Mutating an antibody against an archaeal DUF5659 protein

The target is a small archaeal protein containing a DUF5659 domain. Its sequence: MRKIFMKNKKKQVAISDFYLAAFLRAKGFRLLKVEWDKNNPHRAFFVFEDKEGRESLIENFLFGKAKIEPKSFISAIKELKQLLHSNL

The binder is an antibody Fv, with each chain numbered sequentially. It starts as: VH: EVQLVESGGGLVRPGRSLRLSCTVSGFAVSDLDMSWVRQAPGKGLEWISFILWQAPDGTKEYAASVKGRFTISRDDSKNIAYLQMNSLKTEDTAVYYCTRRVTLSNSKSRSVLTVVWGQGTTVTVSS VL: DIQMTQSPSSLSASVGDRVTITCRTSQDISNALAWYQQKPGKAPKLLIFDASTRKTGVPSRFSGSGSGTVFTLTISSLQPEDFAAYYCQQTYSDRTTFGQGTRLEIK

Co-folded model of the target and the binder:
Amino acid sequence: MRKIFMKNKKKQVAISDFYLAAFLRAKGFRLLKVEWDKNNPHRAFFVFEDKEGRESLIENFLFGKAKIEPKSFISAIKELKQLLHSNL
Amino acid sequence: EVQLVESGGGLVRPGRSLRLSCTVSGFAVSDLDMSWVRQAPGKGLEWISFILWQAPDGTKEYAASVKGRFTISRDDSKNIAYLQMNSLKTEDTAVYYCTRRVTLSNSKSRSVLTVVWGQGTTVTVSS
Amino acid sequence: DIQMTQSPSSLSASVGDRVTITCRTSQDISNALAWYQQKPGKAPKLLIFDASTRKTGVPSRFSGSGSGTVFTLTISSLQPEDFAAYYCQQTYSDRTTFGQGTRLEIK
């Protein structure tokens, strides 16, 4: 009896913008890793596990009326800064 | 709210220098990708420089039309981005916009979005 | 650098008309294309990014399409406030480039 292979491929989104990355982190997106651009080795990308609603959240943060709990945003900023220092 | 306000434009003779400032409010300039875009009178838009936020000096790039003459920089303590323009030519006459950029990437595409524009400052290079 | 060619360079039209502006690129840029509207004395305003995604607040009469090397901006029923300059921008490269622009004038 053959098993049906279920392909579960986690979608990912890479964000180079620091404050957008902090916003997504504060909204509960799982940070998977920090990657460095092969064409520009000084550019870091924060790689998140993608989830539903990401596009709307990004657009609201960049162009619209994003809302976020202030302590969550500050905590995310500190987390990402620490992660960057650890990977240097 | 991120706001960008350019200043330092004016009338200048060819061969002289001018420094433009972009005052950033809302976020730390050291955490933003910044760019300069210009528009000559009656003409289209031309990207001329960017500075990336990572690394202490930031990665910088220039359009061929200004490379070697223009320098992008930032002063983190004042929260200002600069464009130093040396050896100015009449073809450098334009409105200069500072902008904030965001780079996104996924498995299929890469996108460099210009998400904030300043109101622009005018540079006129004339004899 | 990636060259961007817009057509037409200028266009005269009446309120209520449907207009289409085309942007061609010198290489495949996937969907990494933005459209801007600019009125005299103002900074450009983003209309569409990623070829077809309208920015929040942009009226639904604006639509973008295309991928690869050919892209279009369509305005389905012109309004008086739509008479302006329009620019495409490739957002594929860090060294972003713009089309030369299209002036849309009232007839």
């Amino acid at each position: 009896m053959r098993k049906i292979f279920m392909k579960n491929k986690k979608k990912q989104v890479a964000i180079s913008d620091f404050y957008l990355a902090a916003f997504l982190r504060a909204k509960g997106f799982r940070l998977l890793k920090v990657e460095w651009d092969k064409n520009n080795p000084h550019r870091a990308f924060f790689v998140f596990e993608d989830k539903e609603g990401r596009e709307s959240l990004i657009e609201n943060f960049l162009f619209g009326k994003a809302k976020i709990e202030p302590k969550s945003f500050i905590s995310a900023i500190k987390e990402l800064k620490q992660l960057l220092h650890s990977n240097l | 709210e991120v706001q960008l306000v350019e200043s330092g434009g004016g009338l200048v003779r060819p061969g002289r220098s001018l420094r433009l400032s972009c005052t950033v409010s809302g976020f730390a300039v050291s955490d933003l990708d910044m760019s300069w875009v210009r528009q000559a009178p009656g003409k289209g838009l031309e990207w001329i420089s960017f500075i990336l936020w990572q690394a202490p000096d930031g990665t910088k790039e220039y359009a061929a039309s200004v490379k070697g003459r223009f320098t992008i920089s930032r002063d983190d303590s004042k929260n200002i981005a600069y464009l130093q323009m040396n050896s100015l030519k009449t073809e450098d006459t334009a409105v200069y916009y500072c902008t904030r950029r965001v780079t996104l990437s996924n498995s299929k595409s890469r996108s460099v979005l210009t998400v904030v524009w300043g109101q622009g400052t005018t540079v006129t290079v004339s004899s | 650098d990636i060259q961007m060619t817009q057509s037409p360079s200028s266009l005269s039209a009446s309120v209520g008309d449907r207009v289409t502006i085309t942007c061609r690129t010198s290489q495949d840029i996937s969907n990494a294309l933005a459209w801007y509207q600019q009125k005299p004395g103002k900074a450009p305003k983003l209309l569409i990014f990623d070829a077809s995604t309208r920015k929040t607040g942009v009226p639904s009469r604006f639509s973008g399409s295309g991928s690869g090397t050919v892209f279009t901006l369509t305005i389905s029923s012109l309004q008086p406030e739509d008479f302006a300059a329009y620019y495409c921008q490739q957002t594929y490269s860090d060294r972003t480039t713009f089309g030369q622009g299209t002036r849309l004038e009232i007839k």

The target's site includes a strand and loop running from Q12 to D17, helical surfaces around Y19, F63 and L84, and a neighbouring stretch from N40 to F46. All structures here are computed, and the binding changes come from a model's assessment of each interface, with nothing measured. Each mutant is made from, and compared with, the best design so far, called the template.

Heavy D31, in CDR-H1, lies against the target's F18 and Y19, hydrogen bonds to Y19 and forms a salt bridge with K81. Should I prioritize D31->W when choosing which binders to make?

Prediction: Yes, binding rises. Tryptophan gives up those polar bonds but packs against F18, Y19, K81 and L84. Covering this largely hydrophobic patch is probably worth more than the charge pair. This mutant becomes the template.

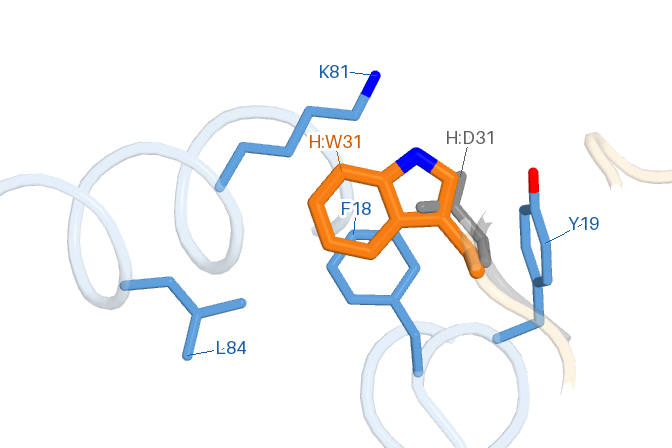
Heavy D31->W beside F18, Y19, K81 and L84, with the old side chain gray, the new one orange and target residues blue. Only one of the repeated predictions is pictured each time, with dashes for its possible hydrogen bonds; the text counts only contacts that most of the models share.

Heavy A28, also in CDR-H1, hydrogen bonds through its backbone to the target's Y19. Should A28->S be avoided?

Prediction: Not necessarily; it's neutral. Serine keeps the bond, which needs no particular side chain, and adds no contact. The template keeps alanine.

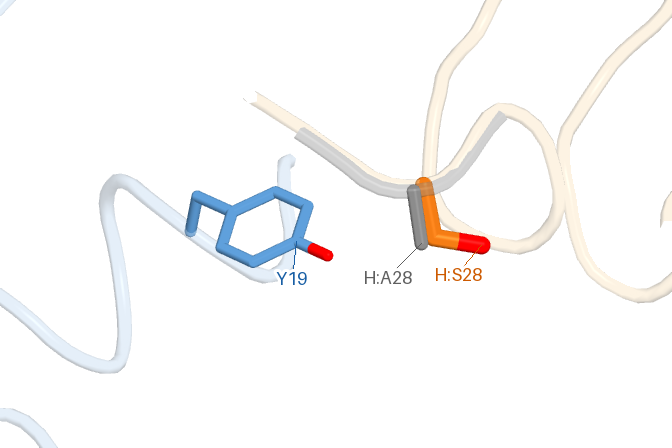
Heavy A28->S beside the target's Y19.

Heavy S105, in CDR-H3, pairs backbone to backbone with the target's A14. Would you expect S105->R to help this binder engage the target?

Prediction: No, engagement seems unaffected. Arginine preserves the pairing, rests against A14 and F45, and forms a salt bridge with E35. Heavy T59 and T103 lose contacts with the target's N40 and R43, which may offset the gain. The template is unchanged.

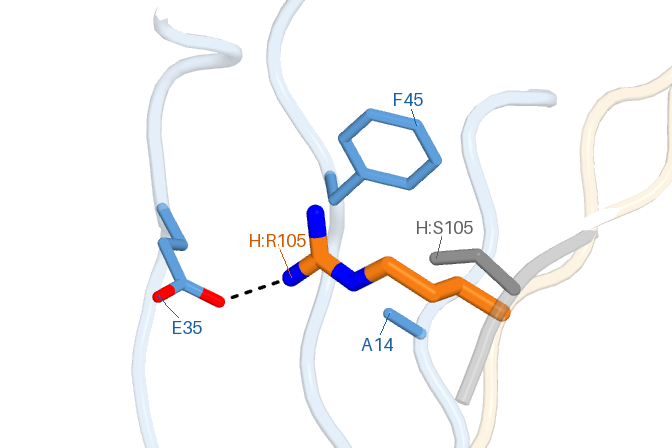
Heavy S105->R with the target's A14, E35 and F45.

Light D94, in CDR-L3, forms a salt bridge with the target's R43. How does D94->Q look for binding?

Prediction: Unremarkable, with binding about the same. Glutamine only grazes R43, so this salt bridge appears dispensable. Aspartate stays.

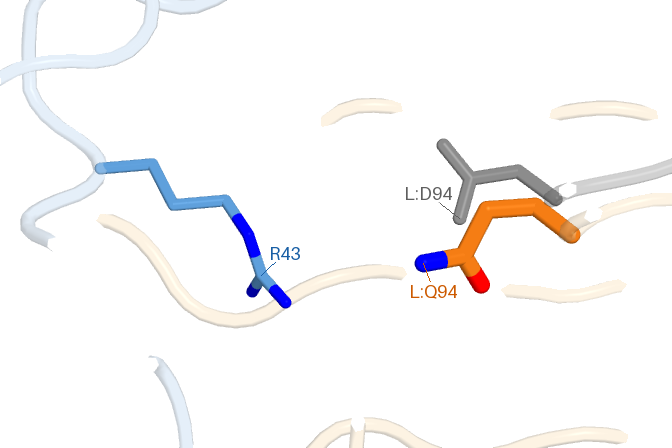
Light D94->Q near the target's R43.

Heavy L32, in CDR-H1, sits against the target's Y19, while heavy R100, in CDR-H3, forms a salt bridge with D17. Should I prioritize L32->I + R100->M?

Prediction: No, binding falls. Isoleucine still reaches Y19, but uncharged methionine hardly meets D17. The missing salt bridge is a plausible cause, though isoleucine's different branching could also matter. Neither mutation is kept.

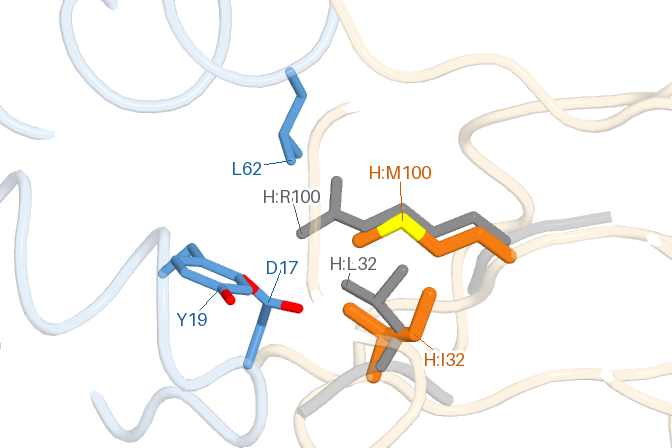
Heavy L32->I + R100->M with the target's D17, Y19 and L62.

Heavy L52, in CDR-H2, leans on the target's R43. Should L52->Y be avoided?

Prediction: No, it boosts binding. Tyrosine also lies against R43, and an aromatic ring may suit arginine's flat, charged end better. Elsewhere, heavy L104 gains contact with the target's I58, and light D94 loses its salt bridge. Y52 joins the template.

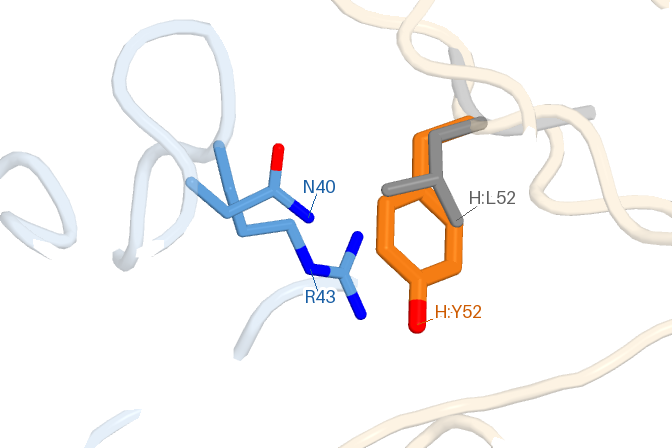
Heavy L52->Y beside the target's N40 and R43.

Heavy T103, in CDR-H3, makes backbone hydrogen bonds with the target's S16, hydrogen bonds to R43 and touches F45. Heavy L32 still rests on Y19. Would you expect L32->P + T103->D to help?

Prediction: No, it should severely hinder engagement. The model cannot place the antibody with confidence, so there are no new contacts to interpret. Proline may distort CDR-H1, or aspartate may sit badly beside F45. The template stands.

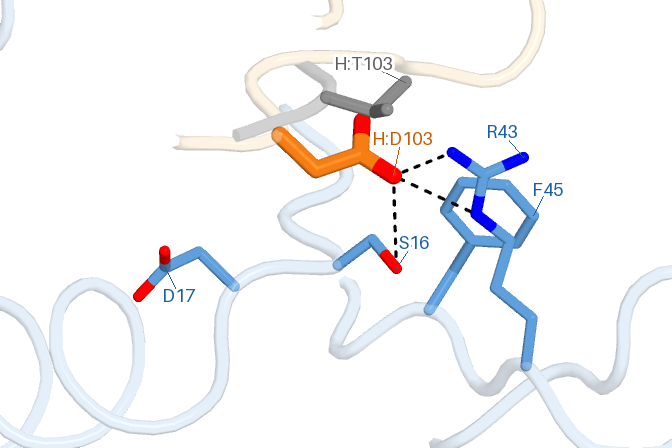
Heavy T103->D with the target's S16, D17, R43 and F45.

In the current template, heavy D33 of CDR-H1 forms a salt bridge with the target's R43. How does D33->V look for binding?

Prediction: Poor; binding deteriorates. Valine finds no stable contact, and heavy T103 loses its hydrogen bond to R43. Light D94 regains its salt bridge, apparently without compensating, which suggests that where the acid sits matters. D33 stays.

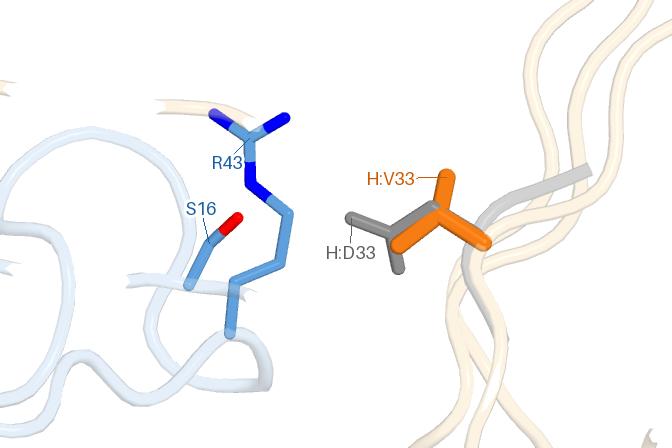
Heavy D33->V near the target's S16 and R43.

Light T56, in CDR-L2, only brushes the target's E59, F63 and G64 in this template. Should I prioritize T56->K?

Prediction: No particular reason; binding is essentially unchanged. Lysine hydrogen bonds to N60, but such a bond at the rim probably gains little over one with water. The mutation is dropped.

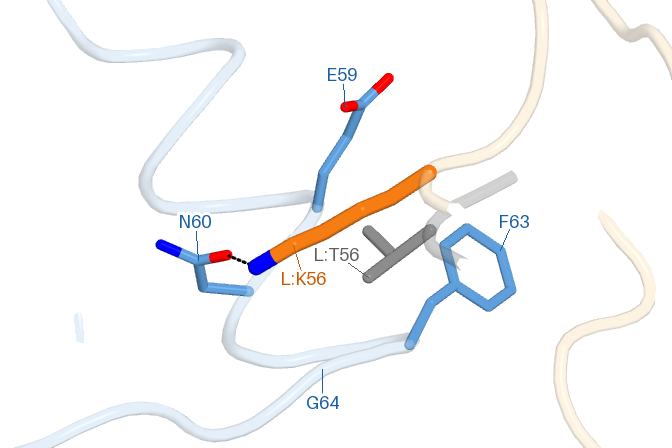
Light T56->K with the target's E59, N60, F63 and G64.

In CDR-H3, heavy R101 makes only glancing contact with the target's D17, and heavy L104 packs against I15 and I58. Should R101->D + L104->E be avoided?

Prediction: Yes, binding drops sharply. Glutamate finds a salt bridge with R54 but abandons the hydrophobic packing, while aspartate brings a like charge near D17. Either could hurt, and this mutant cannot separate them. The template stays as it is.

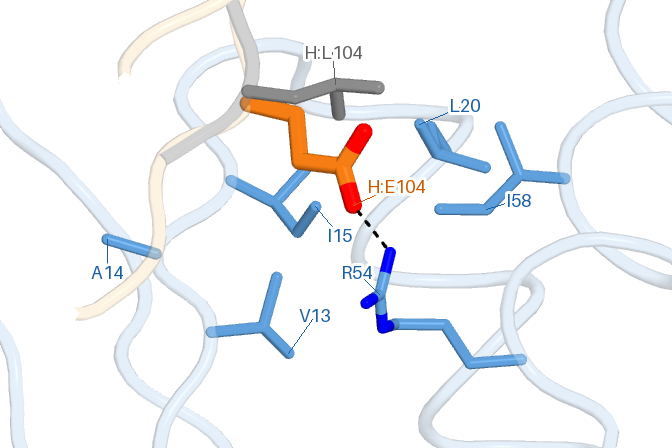
Heavy L104->E among the target's V13, A14, I15, L20, R54 and I58.

Heavy V102, in CDR-H3, rests against the target's D17. Would you expect V102->L to help?

Prediction: No, it should hinder engagement. Leucine additionally reaches L20 and L62, but heavy V115, light L46 and light F49 all lose their packing against the target's F63. The larger side chain may wedge that part of the interface open. Valine stays.

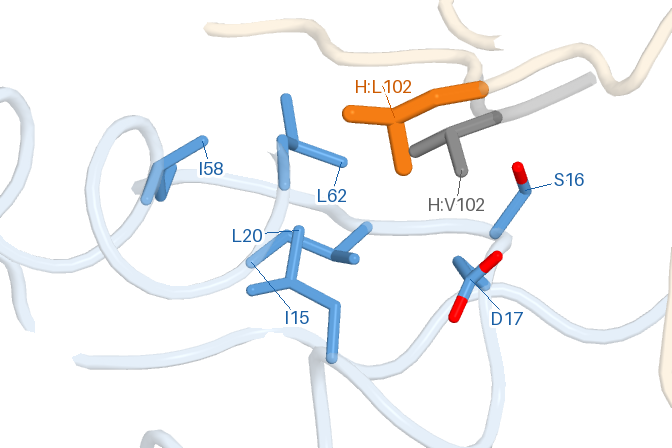
Heavy V102->L among the target's I15, S16, D17, L20, I58 and L62.

Heavy L104 contacts the target's I15 and I58, and heavy S105 pairs with the backbone of A14. How does L104->I + S105->R look for binding?

Prediction: Promising, as binding improves. Isoleucine retains I15 and I58, while arginine keeps the pairing, packs against A14 and bridges to E35. Isoleucine's liking for strand conformations may help here. However, it is never tested alone, and S105->R was neutral on an earlier template, so the credit belongs to the pair. Both enter the template.

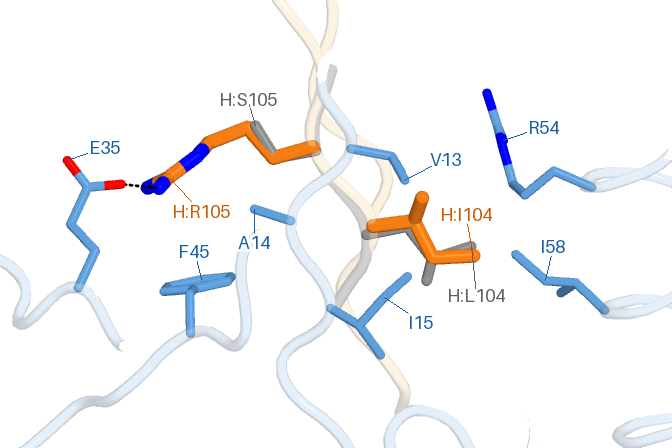
Heavy L104->I + S105->R with the target's A14, I15, E35 and I58 among the residues drawn.

Heavy Y52 lies against the target's R43. Should I prioritize Y52->M?

Prediction: No, binding falls. Methionine touches both N40 and R43, and light D94 recovers its salt bridge, yet these contacts do not make up the difference. Tyrosine now outperforms both leucine and methionine, supporting the idea that the ring matters, and it stays.

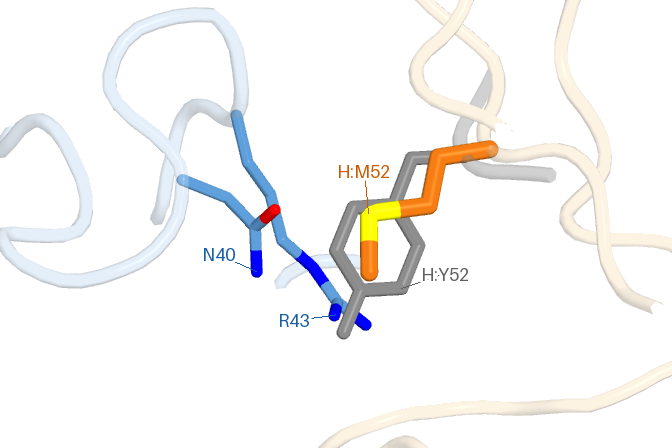
Heavy Y52->M beside the target's N40 and R43.

Heavy R100 holds its salt bridge with the target's D17. Should R100->K be avoided?

Prediction: Not necessarily; it's neutral. Lysine preserves the bridge, suggesting that either positive side chain will serve. That fits the earlier loss with methionine without proving its cause. The template keeps arginine.

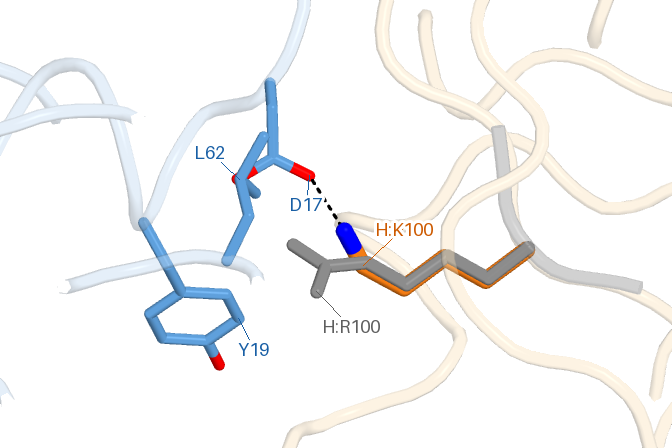
Heavy R100->K with the target's D17, Y19 and L62.

Heavy L32 packs against the target's Y19. Would you expect L32->F to help?

Prediction: No, it should hinder engagement badly. Phenylalanine loses Y19 and merely skims D17, probably because the ring does not fit the space leucine fills. Such sensitivity to shape could also have affected the isoleucine and proline mutants. Leucine stays.

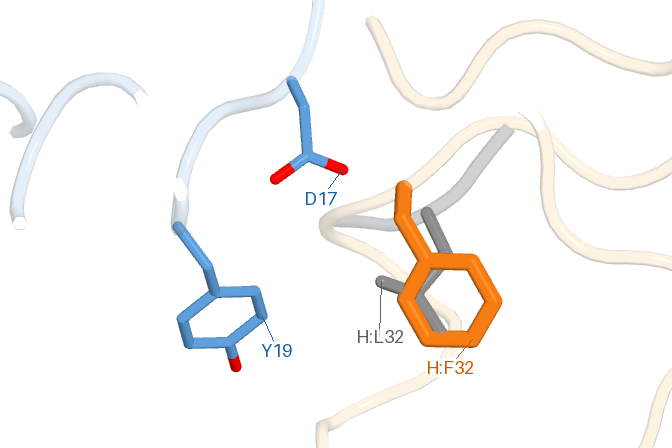
Heavy L32->F near the target's D17 and Y19.

Heavy I104 sits against the target's I15 and I58. How does I104->E look for binding?

Prediction: Poor; binding weakens. Glutamate touches V13 and I15 and forms a salt bridge with R54, but loses I58. With glutamate now tested alone, the bridge seems insufficient to pay for placing a charge on this hydrophobic patch. Isoleucine stays.

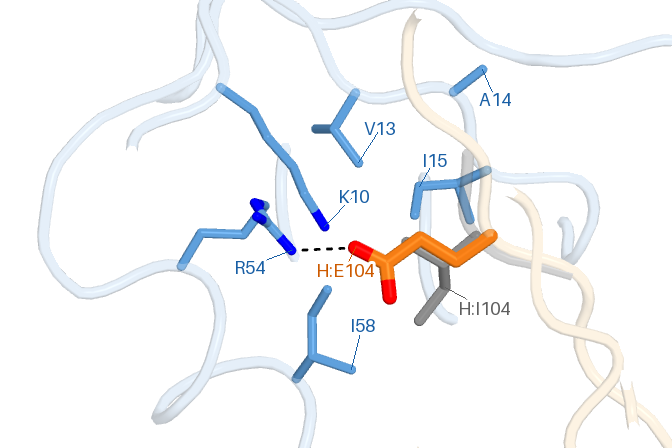
Heavy I104->E with the target's V13, I15, R54 and I58 among the residues drawn.

The best design carries heavy D31->W + L52->Y + L104->I + S105->R and the original light chain. It is predicted to bind far better than the start, with a confidently modelled interface. Its sequence: VH: EVQLVESGGGLVRPGRSLRLSCTVSGFAVSWLDMSWVRQAPGKGLEWISFIYWQAPDGTKEYAASVKGRFTISRDDSKNIAYLQMNSLKTEDTAVYYCTRRVTIRNSKSRSVLTVVWGQGTTVTVSS VL: DIQMTQSPSSLSASVGDRVTITCRTSQDISNALAWYQQKPGKAPKLLIFDASTRKTGVPSRFSGSGSGTVFTLTISSLQPEDFAAYYCQQTYSDRTTFGQGTRLEIK

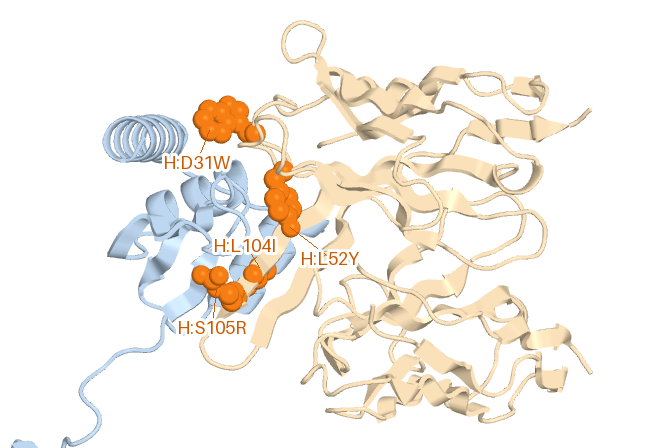
The final complex, with the target pale blue, the binder pale orange and side chains that differ from the start as orange spheres.

So what does this target want? The predictions favor hydrophobic side chains matched to the space available: tryptophan at heavy 31 over the target's F18, Y19, K81 and L84, leucine at heavy 32 against Y19, and compact valine at heavy 102. Along the target's A14 to S16, they favor backbone pairing from heavy 103 and 105, with isoleucine at heavy 104 on I15 and I58, accompanied by arginine at heavy 105 reaching E35.

The target's R43 is best served by tyrosine at heavy 52 and aspartate at heavy 33, and its D17 appears content with arginine or lysine at heavy 100. The packing of heavy V115, light L46 and light F49 against the target's F63 also looks worth preserving. Heavy 28, light 56 and light 94 tolerate the mutations tried.

The predictions argue against extra bulk at heavy 32 or 102, glutamate at heavy 104, and removing the acid at heavy 33 or the ring at heavy 52. Above all, an added contact is no guarantee of better predicted binding, especially when it costs well-fitted packing.